# Fitting a minibinder to a charged helical face of a DUF7344 protein

The site is a largely helical surface of a DUF7344 domain-containing protein from Haloarculaceae. It is rich in arginine, lysine, histidine and small polar residues, with little exposed hydrocarbon. The chemical problem is to cover that surface while replacing the hydrogen bonds its polar groups would otherwise make with water.

Target sequence: MERDDEGLTEDRIFTLLSMGRRRELLRAVDRLGGEATVGDVTNEIVTGEHGTDAGARARKTVYVSLHQTHLPRLVESGALVHDVHEKTVHLTERGDVLLAYLRFDPTAERAGLLSRVLRPGGRNRAK

Starting binder, 64 residues in three helices: DDEDEIIDLLIVKLIDFMNGIISKEELKEYIKNNKGYAEELLEYFEEDPDLDKEIYEILKAFMQ

Predicted structure:
């Protein structure tokens, strides 16, 4: 049940993931292949939050919100890299850790714990 | 954090005003009740007013 001491504290992980907008930001970058423009990420979040009814108002709200708070928070944590010149964001290995927390089923966490203990290693593709 | 949520709500209220969903009086009261967070949001826009010039000008006017 303990989820700490792995480079990110449990408190920090839950603080970052406490905001729905930040969860959707991470998911959107992941769905777009781990690298995307902020505009494309905005469109992904808007679609997920509003479906087919999204309009310019919803899009503007998300775009401004990402720039003012949520991107800076995830960049400070090391979960994303924001290339201000190209207006892109890039998912990092730490970002993958946060995404893994979002994908876990509580019952699968018990099974996953046994798997980690018995089978170290893993997908170490990006680093 | 609670601060990020309040700032998000301020952005929503500003945009609602722009779209005629809430009145000038409703926005004025909301900003008055969240003045410290509104000042912080204004500072963010002063660093990049081209992000959304209309929101910036509205917020600046209500903070005056």
């Amino acid at each position: 049940m303990e989820r700490d001491d792995e480079g990110l504290t449990e408190d920090r992980i839950f603080t970052l993931l406490s905001m729905g907008r930040r969860r959707e930001l991470l998911r959107a970058v992941d769905r777009l292949g781990g690298e995307a423009t902020v505009g494309d990420v905005t469109n992904e979040i808007v679609t997920g939050e509003h479906g087919t009814d999204a309009g310019a108002r919803a899009r503007k709200t998300v775009y401004v919100s990402l720039h003012q708070t949520h991107l800076p928070r995830l960049v400070e944590s090391g979960a994303l890299v924001h290339d201000v010149h190209e207006k892109t964001v890039h998912l990092t290995e730490r970002g993958d850790v946060l995404l893994a927390y979002l994908r876990f089923d509580p019952t699968a966490e018990r099974a996953g714990l046994l798997s980690r203990v018995l089978r170290p290693g893993g997908r170490n593709r990006a680093k | 954090d609670d601060e990020d949520e309040i700032i998000d709500l301020l952005i929503v209220k500003l945009i609602d005003f722009m779209n005629g969903i809430i009145s000038k009086e409703e926005l004025k009261e909301y900003i008055k009740n969240n003045k410290g967070y509104a000042e912080e949001l204004l500072e963010y826009f002063e660093e990049d007013p081209d992000l959304d010039k209309e929101i910036y000008e509205i917020l600046k006017a209500f903070m005056q």

All structures and binding effects here come from computation rather than experiment. Each step makes one or more swaps in the binder and compares the result with the template, the best design up to that point.

## Step 1: V12A, M18E and L51Y

In the binder's first helix, Val12 grazes target Thr61 and Met18 lies against Lys60. Leu51, in a loop, rests on target Tyr63, Val64 and His67.

The combination is predicted to stabilize the complex and becomes the template. Glu18 makes a salt bridge with Lys60, Ala12 still grazes Thr61, and Tyr51 only brushes Gln68. Binder Phe45 and Asp48 gain hydrogen bonds to Gln68 and His67, respectively. The new charge pair is a plausible contributor, though no swap is isolated.

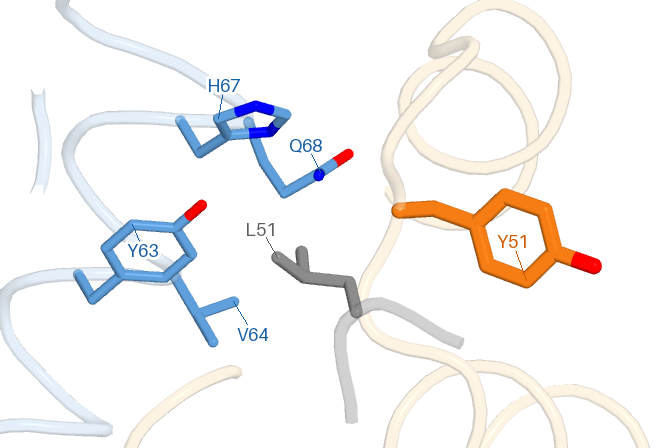
L51Y beside target Tyr63, Val64, His67 and Gln68, with the old side chain gray, the new one orange and target residues blue. These views use one predicted model apiece and draw its polar contacts as dashes; some don't hold up in repeat predictions, and the text doesn't count them.

## Step 2: D4Q and D8Q

Both aspartates sit on helix 1. Asp4 pairs with target Arg22 and Arg73 and touches Met19 and Thr69, while Asp8 hydrogen-bonds to Ser65 and His70.

This variant scores far below the template and has no dependable pose. Glutamine is longer and neutral, so the pair probably sacrifices both close-range geometry and attraction to the arginines.

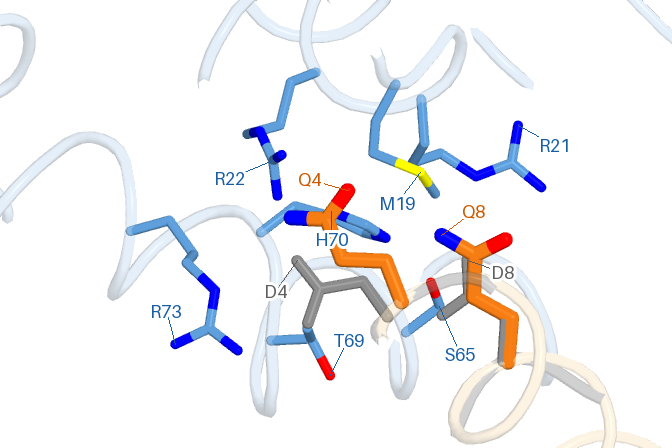
D4Q and D8Q superimposed on the template's pose, near target Arg22, Ser65, His70 and Arg73.

## Step 3: E54D

Glu54, on binder helix 3, forms a salt bridge with target Lys60.

Shortening it is expected to help, and the swap is kept. Asp54 hardly reaches the lysine, so the contacts do not explain the gain. This particular bridge seems dispensable, perhaps because Lys60 already has Glu18 as a partner.

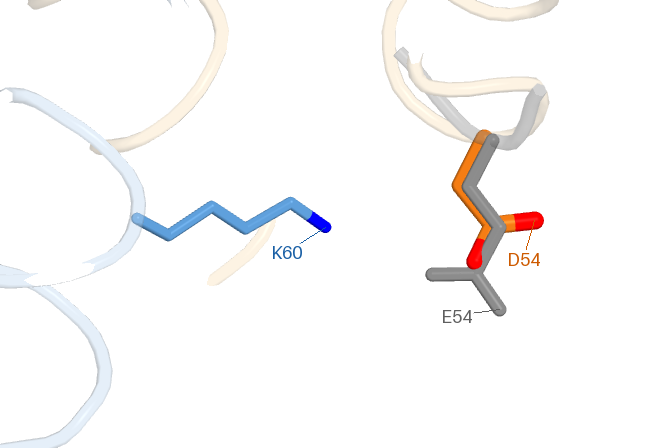
E54D next to target Lys60.

## Step 4: I7V and A12Q

Ile7 and Ala12, both on helix 1, make only glancing contact with target Thr69 and Thr61, respectively.

The pair is expected to hurt and is dropped. Val7 and Gln12 remain marginal, with the glutamine also brushing Arg57. Farther away, binder Phe45 loses its contact with Val64 and Asp48 its hydrogen bond to Gln68, which may reflect a less favorable seating of the whole binder.

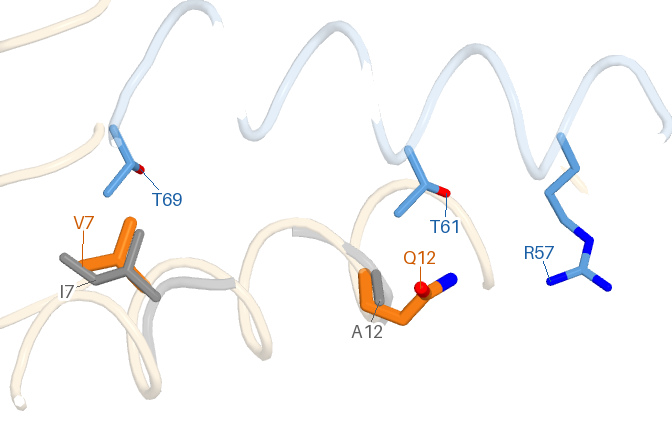
I7V and A12Q with target Arg57, Thr61 and Thr69.

## Step 5: D1E, I15F and L41E

The binder's terminal Asp1 touches target Thr15. Ile15, on helix 1, nestles among Arg57, Lys60, Thr61 and Val64, and Leu41, on helix 2, skims Gln68.

Together the swaps are predicted to destabilize the complex severely, leaving its placement unresolved. Phenylalanine may be too large for the space at 15, but a new charge at 41 could also disturb the binder's own packing.

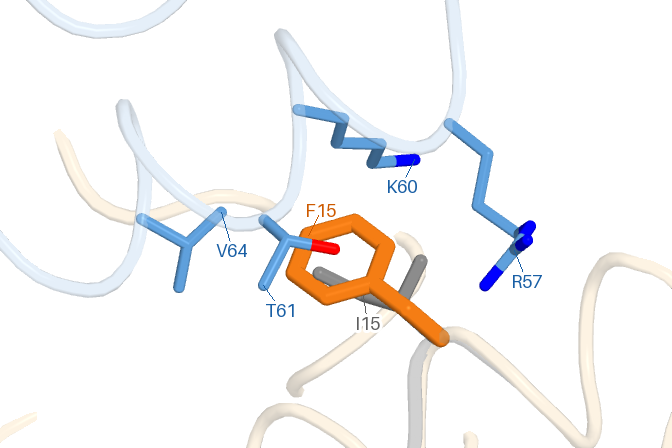
I15F overlaid on the template's pose, among target Arg57, Lys60, Thr61 and Val64.

## Step 6: D16E and E18D

These helix 1 acids form salt bridges, Asp16 with target Arg57 and Glu18 with Lys60.

Exchanging their lengths scores far below the template, and no convincing arrangement emerges. Net charge is unchanged, which suggests that the reach of one or both carboxylates matters.

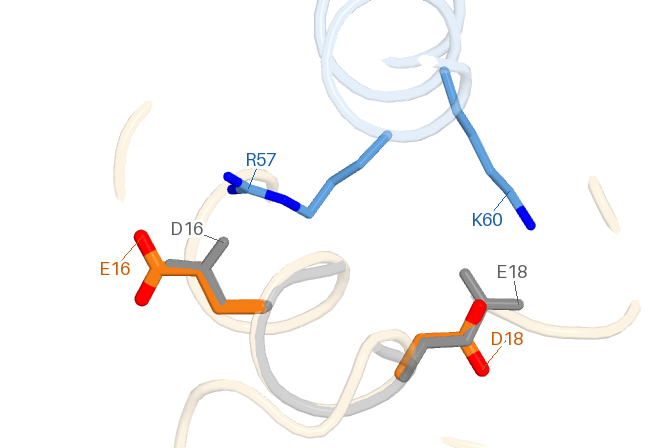
D16E and E18D placed on the template's pose, with target Arg57 and Lys60.

## Step 7: I11M

Ile11, midway along binder helix 1, sits against target Val64.

This lone swap is expected to hurt badly, and the binder can no longer be positioned reliably. Methionine is also hydrophobic, so shape is the likely issue: a compact, branched side chain may seat on Val64 in a way that a long, flexible one cannot.

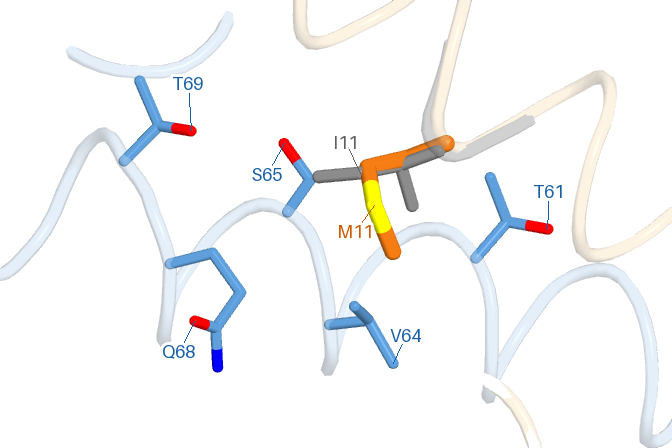
I11M superimposed on the template's pose, near target Thr61, Val64, Ser65, Gln68 and Thr69.

## Step 8: I15L and I55F

Ile15 contacts target Arg57, Lys60, Thr61 and Val64. Ile55, on helix 3, leans on Lys60 too.

The variant falls far below the template in predicted binding, with no trustworthy pose. Leucine moves the branch point at 15 outward and phenylalanine adds bulk at 55. Either could crowd the region around Lys60.

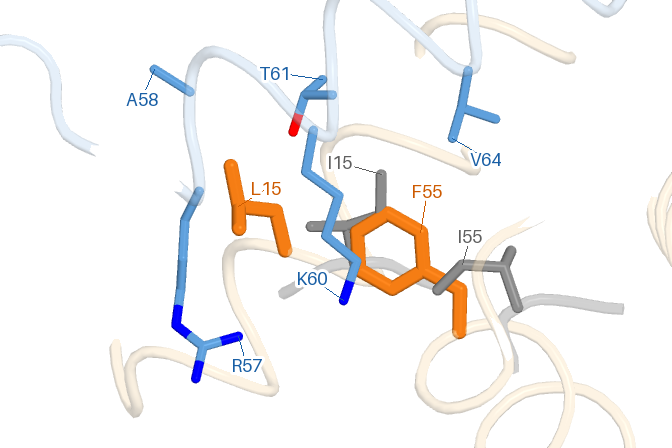
I15L and I55F around target Arg57, Lys60, Thr61 and Val64.

## Step 9: D4N and N19S

Asp4 bridges target Arg22 and Arg73 and touches Thr69. At the other end of helix 1, binder Asn19 lies against Arg57.

The result scores below the template and is set aside. Asn4 still hydrogen-bonds to both arginines and now touches target Met19 and His70, while Ser19 nearly loses Arg57. Asparagine keeps aspartate's shape without its charge, so weaker electrostatic attraction is a reasonable suspect.

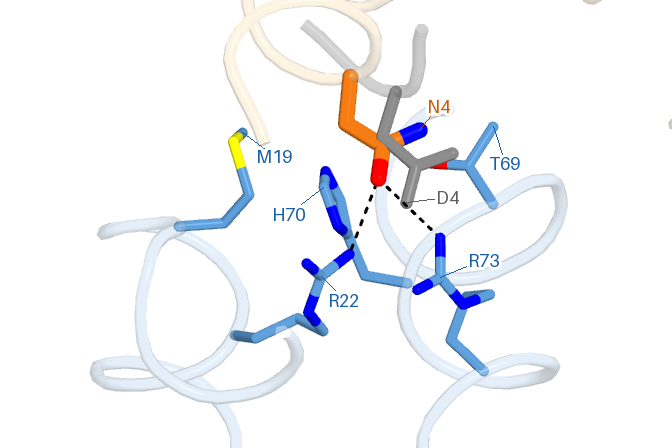
D4N with target Met19, Arg22, Thr69, His70 and Arg73.

## Step 10: D4E and F45N

Asp4 again starts between target Arg22 and Arg73. Phe45, on helix 2, covers Val64 and Gln68, and its backbone hydrogen-bonds to Gln68.

A large destabilization is predicted, and the docking becomes uncertain. Glutamate may overshoot the arginines, while asparagine removes a broad nonpolar surface. Their effects cannot be separated here.

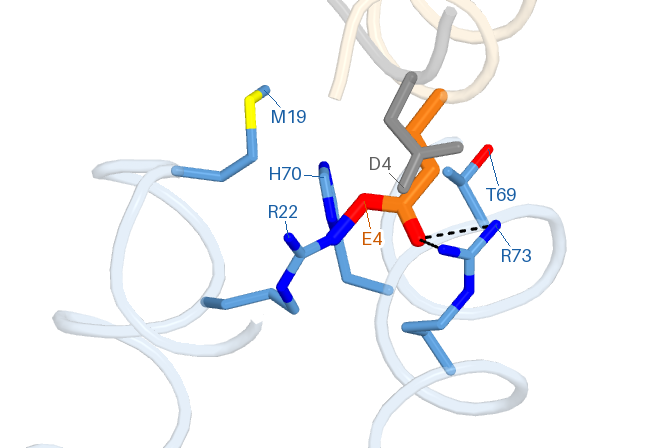
D4E beside target Met19, Arg22, Thr69, His70 and Arg73.

## Step 11: D16E and F45S

Asp16 pairs with target Arg57, and the Phe45 ring rests on Val64 and Gln68.

These swaps are expected to hurt, so the template stands. Glu16 finds no lasting partner. Ser45 keeps the backbone bond to Gln68 and adds a side-chain one, but leaves Val64. That extra bond apparently cannot repay the lost packing and salt bridge together.

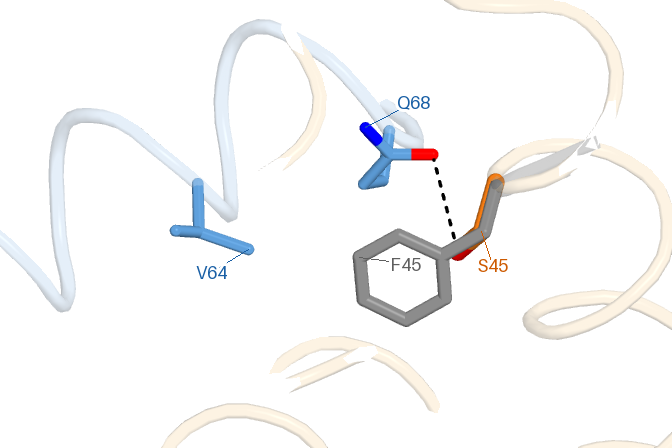
F45S with target Val64 and Gln68.

## Step 12: I15V and N19S

Ile15 fills the space among target Arg57, Lys60, Thr61 and Val64, and binder Asn19 touches Arg57 one turn along.

The pair scores above the template and replaces it. Val15 gives up Val64 but keeps its other neighbors, Ser19 only skims Arg57, and binder Asp8 gains a salt bridge to Arg21. Valine retains isoleucine's beta branch with less bulk, which may let the helix settle better. N19S also appeared in the unfavorable step 9, so its own contribution is unclear.

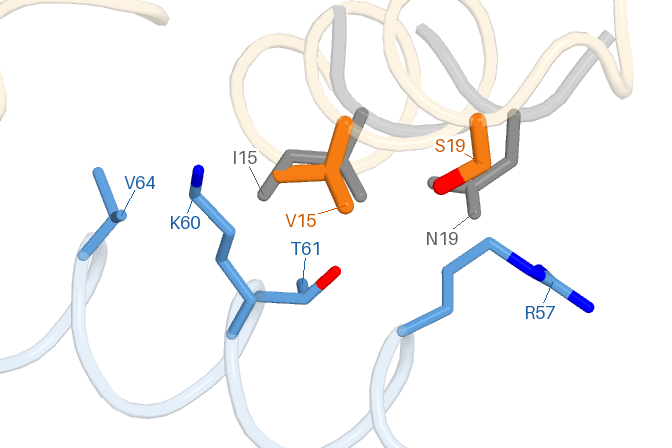
I15V and N19S near target Arg57, Lys60, Thr61 and Val64.

## Step 13: E43K and I55L

Glu43, on helix 2, has no persistent contact with the target. Ile55 leans on target Lys60.

The swaps are predicted to stabilize the complex, and both carry forward. Leu55 reaches Val64 as well as Lys60, possibly taking over packing that position 15 gave up. Lys43 stays clear of the target, though an indirect effect is possible. Asp8's bridge to Arg21 disappears, so the gain does not depend on it.

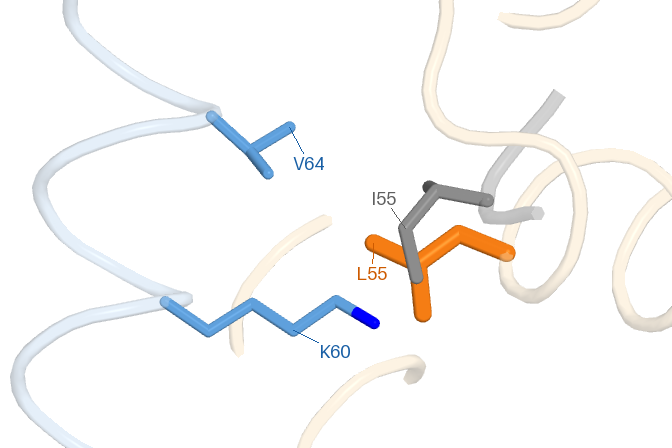
I55L with target Lys60 and Val64.

## Step 14: I7S and Y44S

Ile7 only grazes target Thr69, and Tyr44, on helix 2, brushes Gln68 and Arg73.

Two serines are expected to help, giving a new template. Ser7 hydrogen-bonds to Thr69, and Ser44 to both the backbone and side chain of Gln68. In the binder's loop, Pro49, Asp50 and Asp52 gain contact with target Val84, His67 and Val64, respectively. Small hydroxyl-bearing residues probably suit this polar patch better than bulky ones that scarcely engage it.

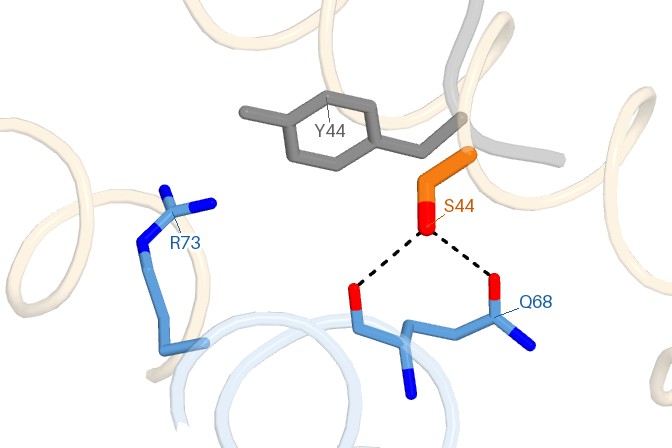
Y44S near target Gln68 and Arg73.

## Step 15: D1R and L55W

Asp1 lightly touches target Ser18 and Met19, while Leu55 lies on Lys60 and Val64.

The variant scores far below the template. Arg1 merely grazes Ser18. Trp55 keeps leucine's partners, but binder Ser44 and Phe45 lose their backbone-mediated bonds to Gln68, and Pro49 leaves Val84. The indole may wedge the surfaces apart, and Arg1 brings positive charge toward an already basic region.

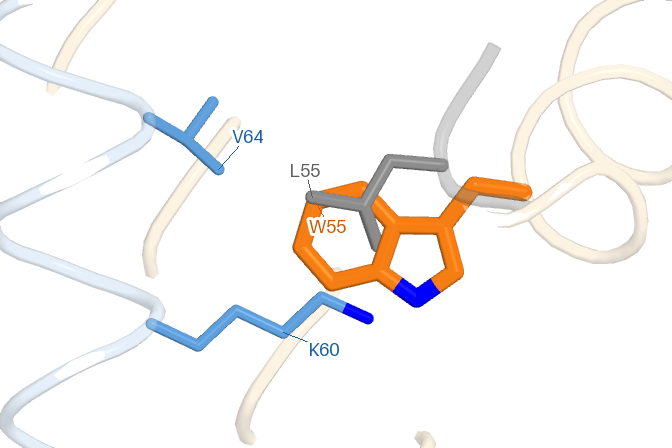
L55W against target Lys60 and Val64.

## Step 16: V15S and Y51L

Val15 rests on target Arg57 and Thr61. The loop residue Tyr51 has only slight contact with Gln68.

This pair is expected to hurt substantially. Ser15 hydrogen-bonds to Thr61 and still touches Arg57, and Leu51 spreads over Tyr63, Val64, His67 and Gln68. However, binder Ser44 and Phe45 lose bonds to Gln68, and Asp48 its bond to His67. The last two formed when tyrosine arrived in step 1, hinting that Tyr51 supports the loop's geometry. Losing nonpolar surface at 15 may also cost.

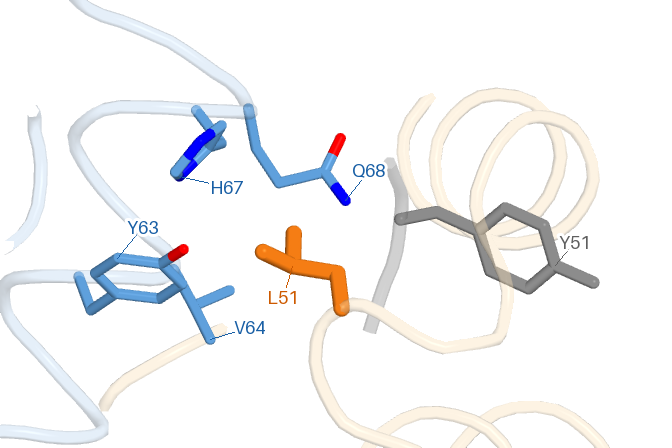
Y51L with target Tyr63, Val64, His67 and Gln68.

## Step 17: D8T and S44Y

Asp8 hydrogen-bonds to target Ser65 and His70, and Ser44 to Gln68.

The complex is predicted to be strongly destabilized. Thr8 keeps only the His70 bond, Tyr44 just brushes Gln68, and binder Phe45 slips off Val64. Both swaps remove hydrogen bonds, which probably accounts for much of the loss.

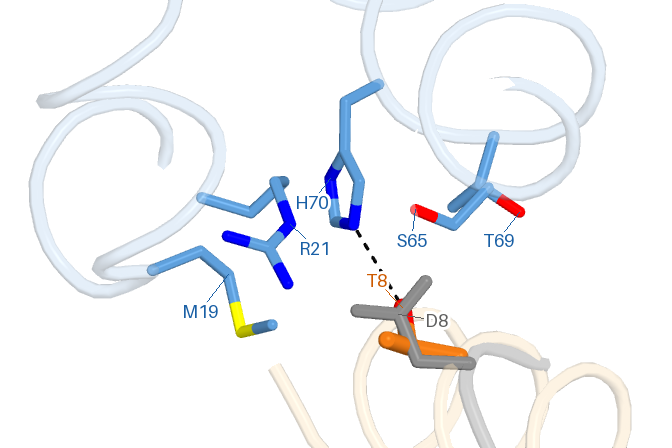
D8T near target Arg21, Ser65, Thr69 and His70.

## What this target wants from a binder

The best design is the step 14 template, which scores far above the start and has a confidently predicted interface. It carries I7S, V12A, I15V, M18E, N19S, E43K, Y44S, L51Y, E54D and I55L.

Final sequence: DDEDEISDLLIAKLVDFESGIISKEELKEYIKNNKGYAEELLKSFEEDPDYDKDLYEILKAFMQ

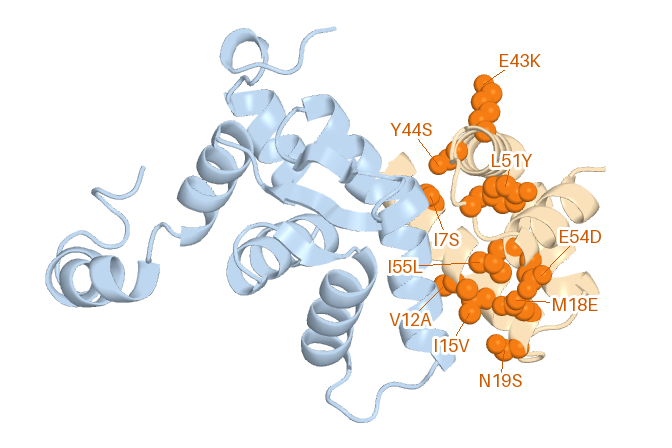
The final complex, with the target pale blue, the binder pale orange and side chains that differ from the start as orange spheres.

The predictions favor a compact nonpolar center. Binder Ile11, Phe45 and Leu55 gather around target Val64, with the small, branched Val15 against Arg57 and Thr61.

Around that center they favor acids of the appropriate length: binder Asp4 for target Arg22 and Arg73, Asp8 for Ser65 and His70, Asp16 for Arg57, and Glu18 and Asp52 for Lys60. Serines at 7 and 44 supply short hydrogen bonds to Thr69 and Gln68. In the loop, with Tyr51 retained, Asp48 bonds to target His67 and Gln68, and Asp50 pairs with Lys87.

The modelled results argue against methionine at 11 and, less directly, against aromatics at 15 or 55, small polar residues at 15 or 45, and neutralizing or resizing the acids of helix 1. Apart from I11M and E54D, every swap was made alongside others, so most of these preferences remain inferences.